The target is a tetratricopeptide repeat protein from Pseudomonadota.

Target sequence: MRQVLEKLLQDGKDDALLRFTLGSICLQEADLETALAHVERAIAFDPDYSAAWKLRGAILHKLARFEEAIQVWREGRAVAERKGDLQAAKEIGVFLKRLERQCIAANRND

Starting nanobody, numbered sequentially along the chain: QVQLQESGGGLVQAGGSLRLSCAASGSISSSAIWGWYRQAPGKQREFVAISRGTFTDAAGSVKGRFTISRDNAKNTVYLQMNSLEPEDTAVYYCNVFTRRGAYWGQGTQVTVSA

All structures and binding effects here are computational predictions, and none was measured experimentally.

## Candidate 1

Q: The starting nanobody is the first incumbent, or running best. Does valine in place of its Phe97 strengthen predicted binding?

A: No, it gets weaker. Phe97, in CDR3, rests against the target's Met1, Thr21 and Ile25. Valine yields no reliable pose, perhaps because it cannot fill the ring's space.

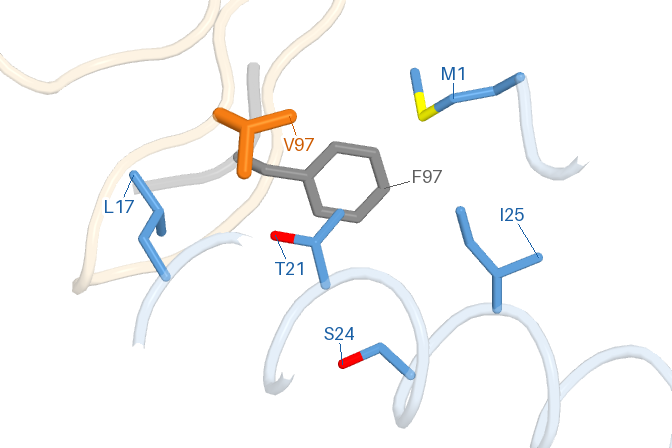
Valine (orange) in place of Phe97 (gray), with target Met1, Thr21 and Ile25 in blue. In every panel, a dashed line is a polar contact in that particular model; only those that persist from model to model count as bonds in the text.

## Candidate 2

Q: Tell me whether methionine in place of CDR3's Arg100 leaves predicted binding better or worse.

A: Worse. Arg100 only grazes the target's Ala51, and methionine leaves the pose uncertain. So faint a contact explains little, though the positive charge may matter near the target's Asp85.

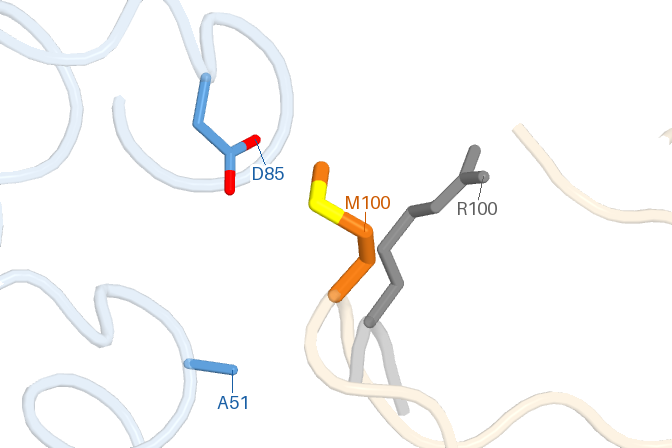
Methionine in place of Arg100, with target Ala51 and Asp85.

## Candidate 3

Q: True or false: leucine in place of the incumbent's Phe97 is predicted to favor binding.

A: False; it strongly disfavors it. Again no dependable pose emerges. Both aliphatic replacements lose, suggesting that the target's Met1, Thr21 and Ile25 want a broad, flat ring beyond mere hydrophobicity.

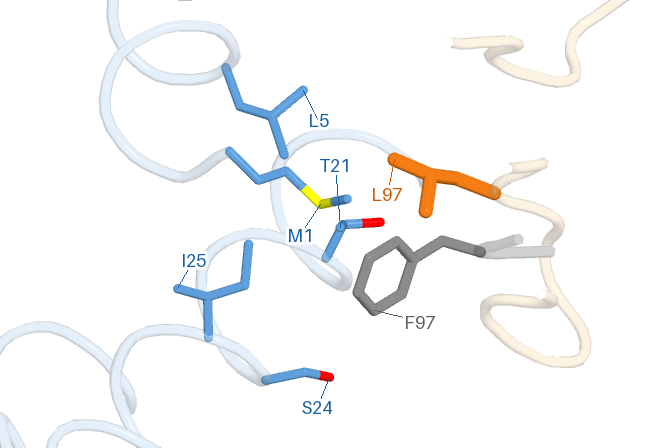
Leucine in place of Phe97, with target Met1, Thr21 and Ile25.

## Candidate 4

Q: Does valine in place of CDR3's Arg99 strengthen modelled binding?

A: No, it stays about the same, so Arg99 remains. Valine still leans on the target's Tyr49 but loses the backbone hydrogen bond to it and the salt bridge to target Asp46. The binder's Thr98 takes over backbone bonding to Tyr49, which may compensate, while its Phe97 trades target Met1 for Ser24.

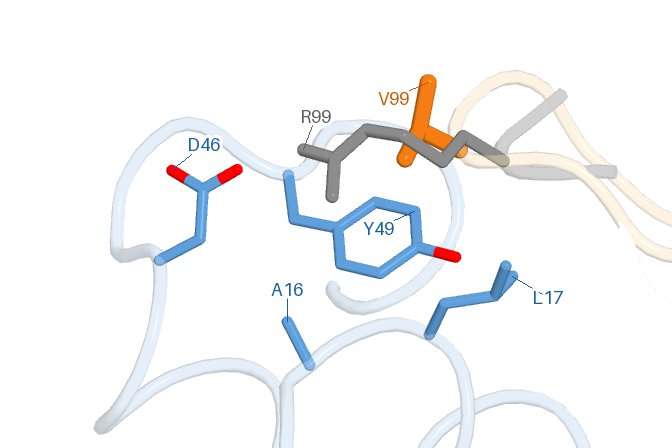
Valine in place of Arg99, with target Asp46 and Tyr49.

## Candidate 5

Q: Is predicted binding better or worse with glutamate in place of CDR3's Ala102?

A: Better. Alanine makes no lasting contact, whereas the longer glutamate hydrogen-bonds to the target's Gln28. A carboxylate is a good partner for glutamine's amide, which probably explains the gain. Glu102 joins the incumbent.

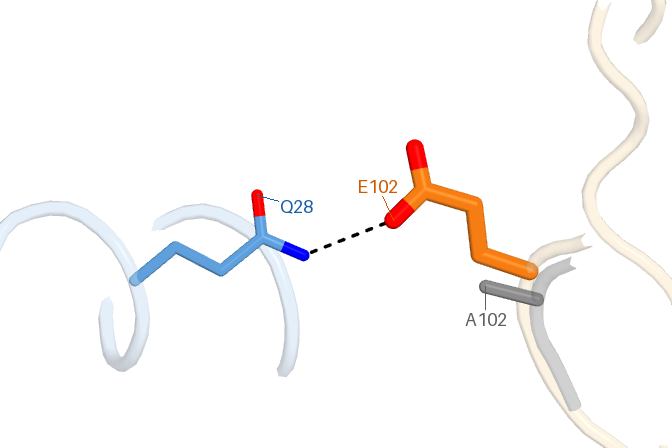
Glutamate in place of Ala102, with target Gln28.

## Candidate 6

Q: True or false: aspartate in place of CDR1's Ala32 is expected to favor binding.

A: False; it disfavors it. Either residue just brushes the target's Leu17, so the contacts offer no explanation. An unpaired charge beside a nonpolar side chain may be costly.

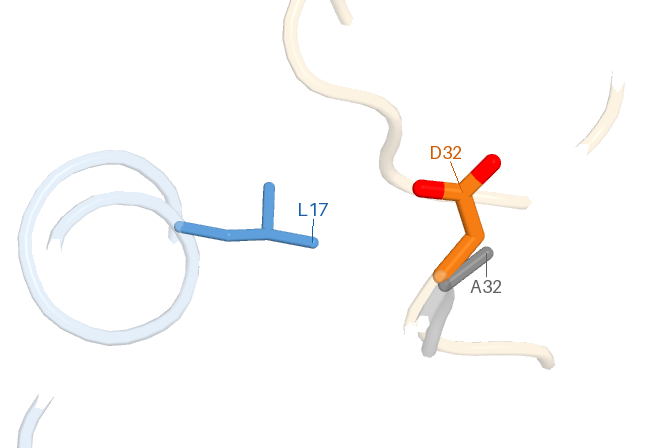
Aspartate in place of Ala32, with target Leu17.

## Candidate 7

Q: Does valine in place of CDR2's Arg52 strengthen predicted binding?

A: Yes, it does. Arginine's salt bridge to the target's Asp15 gives way to valine nestling against target Leu8. Burying nonpolar surface is plausibly worth more here than an ion pair that competes with water. Val52 is carried forward.

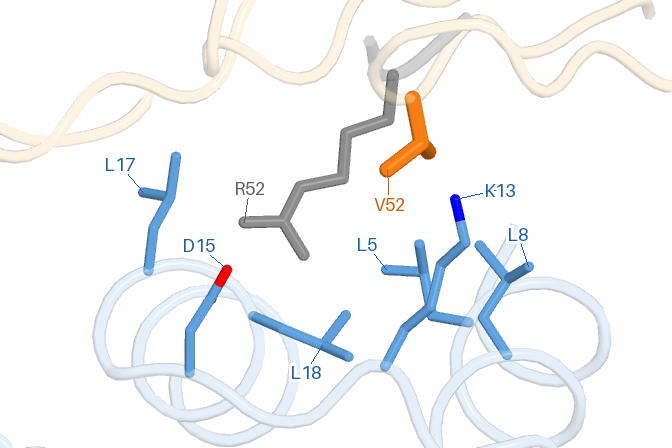
Valine in place of Arg52, with target Leu8 and Asp15.

## Candidate 8

Q: Tell me whether tyrosine in place of CDR2's Ile50 leaves modelled binding better or worse.

A: Worse. Isoleucine touches the target's Met1, Val4 and Leu5; tyrosine misses Leu5. The binder's Ile33 gains target Met1, but its Phe97 loses that residue and its Phe55 loses Val4. The bulky ring may crowd its neighbors.

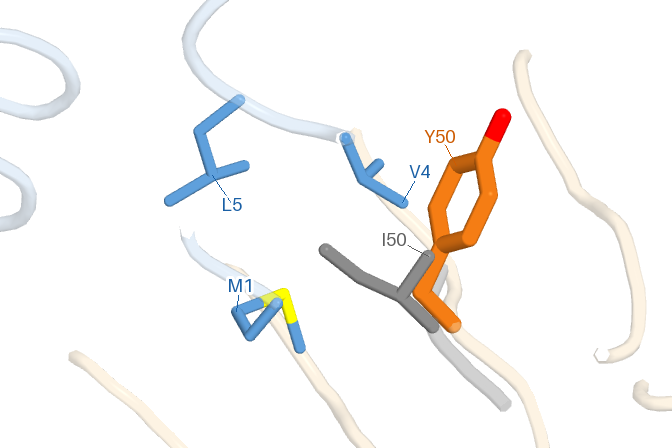
Tyrosine in place of Ile50, with target Met1, Val4 and Leu5.

## Candidate 9

Q: True or false: phenylalanine in place of the incumbent's Arg99 is predicted to favor binding.

A: False; it heavily disfavors it. Arginine's grip on the target's Asp46 and Tyr49 gives way to an uncertain pose. Since valine is tolerated, the rigid ring's bulk is a likelier cause than lost charge alone.

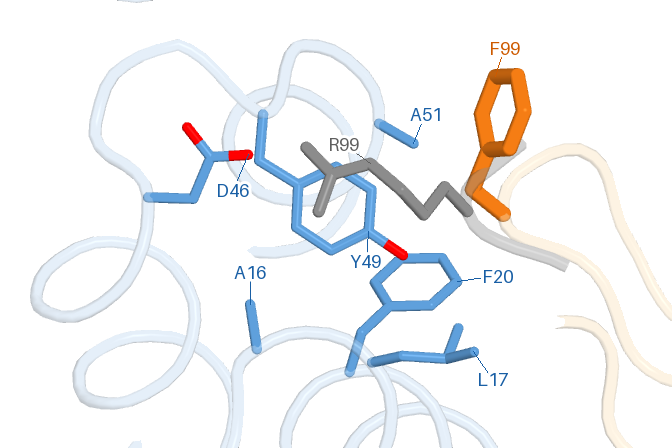
Phenylalanine in place of Arg99, with target Asp46 and Tyr49.

## Candidate 10

Q: Does tryptophan in place of CDR1's Ser31 strengthen computed binding?

A: No, it gets weaker. Despite its size, tryptophan only skims the target's Leu17, as serine does, and the binder's Ile33 adds contact with target Met1. These contacts leave the loss unexplained.

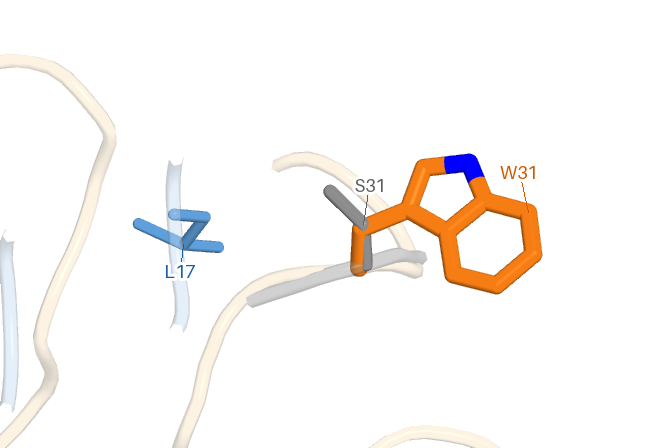
Tryptophan in place of Ser31, with target Leu17.

## Candidate 11

Q: Is predicted binding better or worse with serine in place of CDR3's Gly101?

A: Neither; it looks about equal, and glycine stays. Both residues graze the target's Phe20, whose ring offers a hydroxyl little. The binder's Ile33 lets go of target Leu5 at no evident cost.

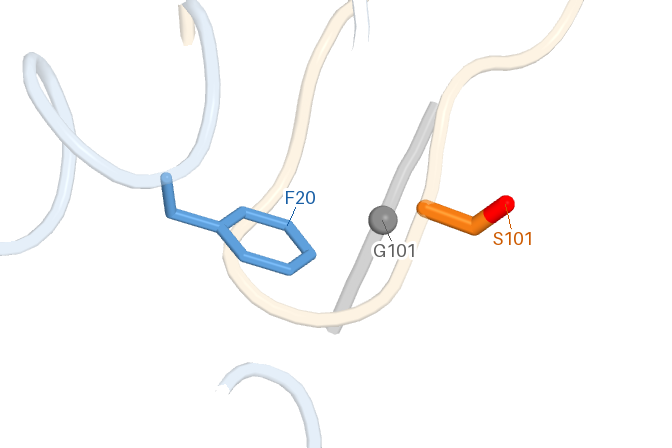
Serine in place of Gly101, with target Phe20.

## Candidate 12

Q: True or false: alanine in place of the incumbent's Gly101 is expected to favor binding.

A: False; it is essentially unaffected. Contact with the target's Phe20 remains marginal. The position seems to accept small side chains without rewarding them, and the incumbent stands.

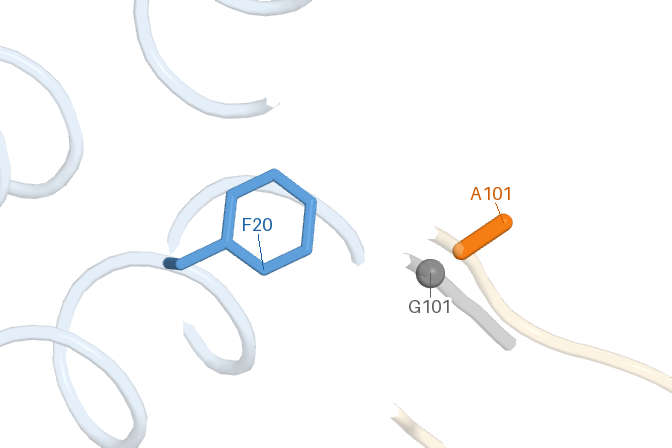
Alanine in place of Gly101, with target Phe20.

## Candidate 13

Q: Does glycine in place of CDR2's Phe55 strengthen predicted binding?

A: No, it gets much weaker. The ring covers the target's Val4 and Leu8, while glycine holds nothing and may loosen the loop. The binder's Phe97 gains target Ser24, but its Arg99 loses the backbone bond to target Tyr49. The lost hydrophobic cover is probably the main cost.

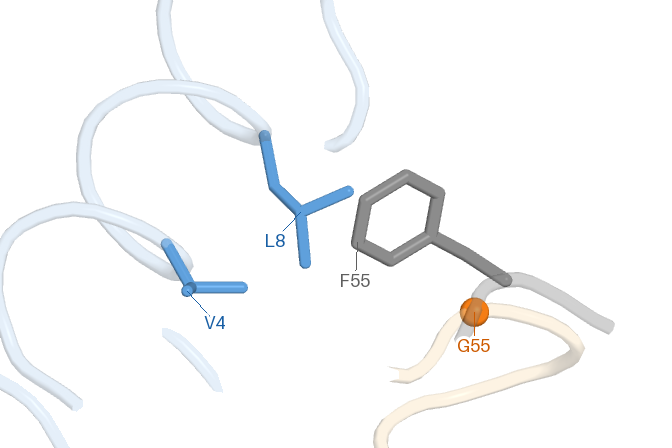
Glycine in place of Phe55, with target Val4 and Leu8.

## Candidate 14

Q: Tell me whether serine in place of CDR2's Thr54 leaves modelled binding better or worse.

A: Neither; it looks about equal. Neither residue steadily touches the target, so removing a methyl group presumably matters little. Thr54 stays.

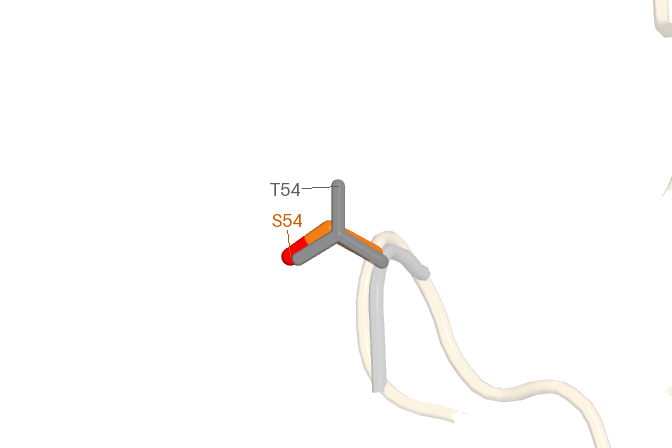
Serine in place of Thr54, with no target residue near enough to draw.

## Candidate 15

Q: True or false: serine in place of the incumbent's Ile50 is predicted to favor binding.

A: False; it hardly changes, so Ile50 remains. Serine keeps the target's Met1 but gives up Val4 and Leu5. The binder's Tyr37 and Phe97 lose Met1, while its Ile33 gains it. The tie is surprising given these losses; this position apparently tolerates shrinking better than tyrosine's bulk.

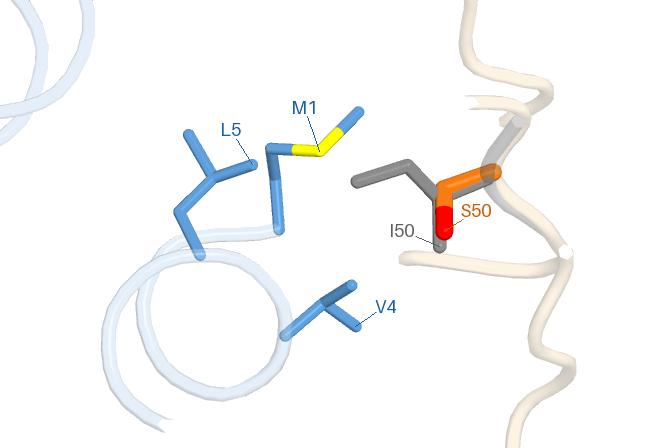
Serine in place of Ile50, with target Met1, Val4 and Leu5.

## Candidate 16

Q: Does phenylalanine in place of CDR3's Thr98 strengthen computed binding?

A: No, it gets weaker. Threonine lightly touches the target's Leu17, Phe20 and Tyr49; phenylalanine finds no stable partner, and the binder shifts. Its Tyr37, Phe47 and Ile50 leave target Met1, while Ile33 picks up target Met1 and Leu17, and Tyr37 target Val4. The ring probably lacks room in the original pose.

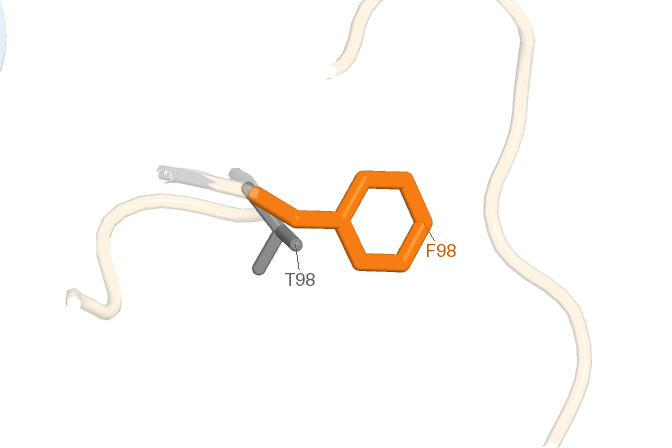
Phenylalanine in place of Thr98, with the old binder overlaid on the new pose and no target residue near enough to draw.

## Candidate 17

Q: Is predicted binding better or worse with aspartate in place of CDR2's Gly53?

A: Better. Glycine has no consistent contact, but aspartate forms a salt bridge with the target's Lys13, which the binder's Val52 now also touches. Pairing the lysine's charge may hold its flexible chain against the valine. Asp53 is kept.

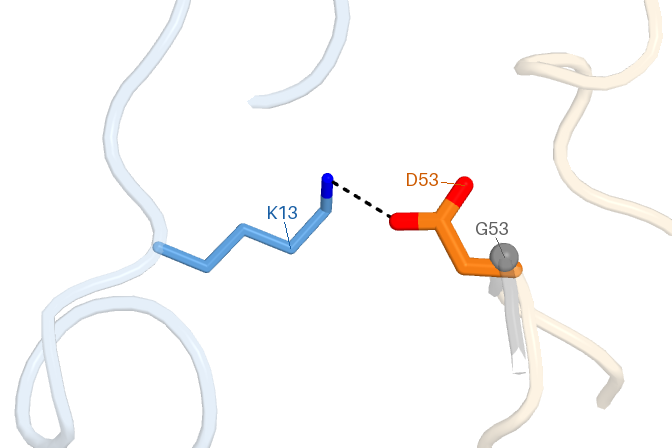
Aspartate in place of Gly53, with target Lys13.

## The final design

The best design carries Val52, Asp53 and Glu102. It is predicted to bind far better than the start, with moderate confidence in the modelled interface.

Final sequence: QVQLQESGGGLVQAGGSLRLSCAASGSISSSAIWGWYRQAPGKQREFVAISVDTFTDAAGSVKGRFTISRDNAKNTVYLQMNSLEPEDTAVYYCNVFTRRGEYWGQGTQVTVSA

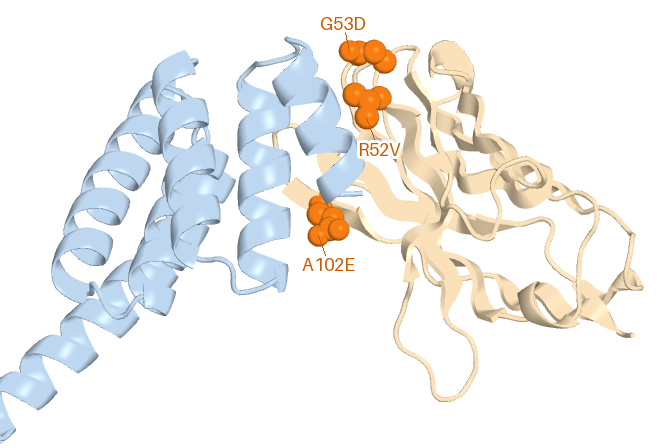
The final complex, with the target pale blue, the binder pale orange and the changed side chains as orange spheres.

## What the target wants

The predictions favor a hydrophobic core over the target's Met1, Val4, Leu5, Leu8, Thr21 and Ile25. In the binder, Phe55 and Phe97 appear to need their rings, and position 52 does better with compact, nonpolar valine than with arginine. Ile33, Ile50 and the framework's Tyr37 and Phe47 complete this surface, though position 50 also accepts serine.

Around that core, the predictions favor polar side chains with matching partners: binder Asp53 with target Lys13, Glu102 with Gln28, and Arg100 with Asp85, a salt bridge in the final model. The binder's Arg99 engages target Asp46 and Tyr49, although valine does about as well. Binder positions 54 and 101 tolerate the small replacements tried.

The predictions argue against shrinking Phe55 or Phe97, putting methionine at 100 or aspartate at 32, and adding bulky aromatics at binder positions 31, 50, 98 or 99.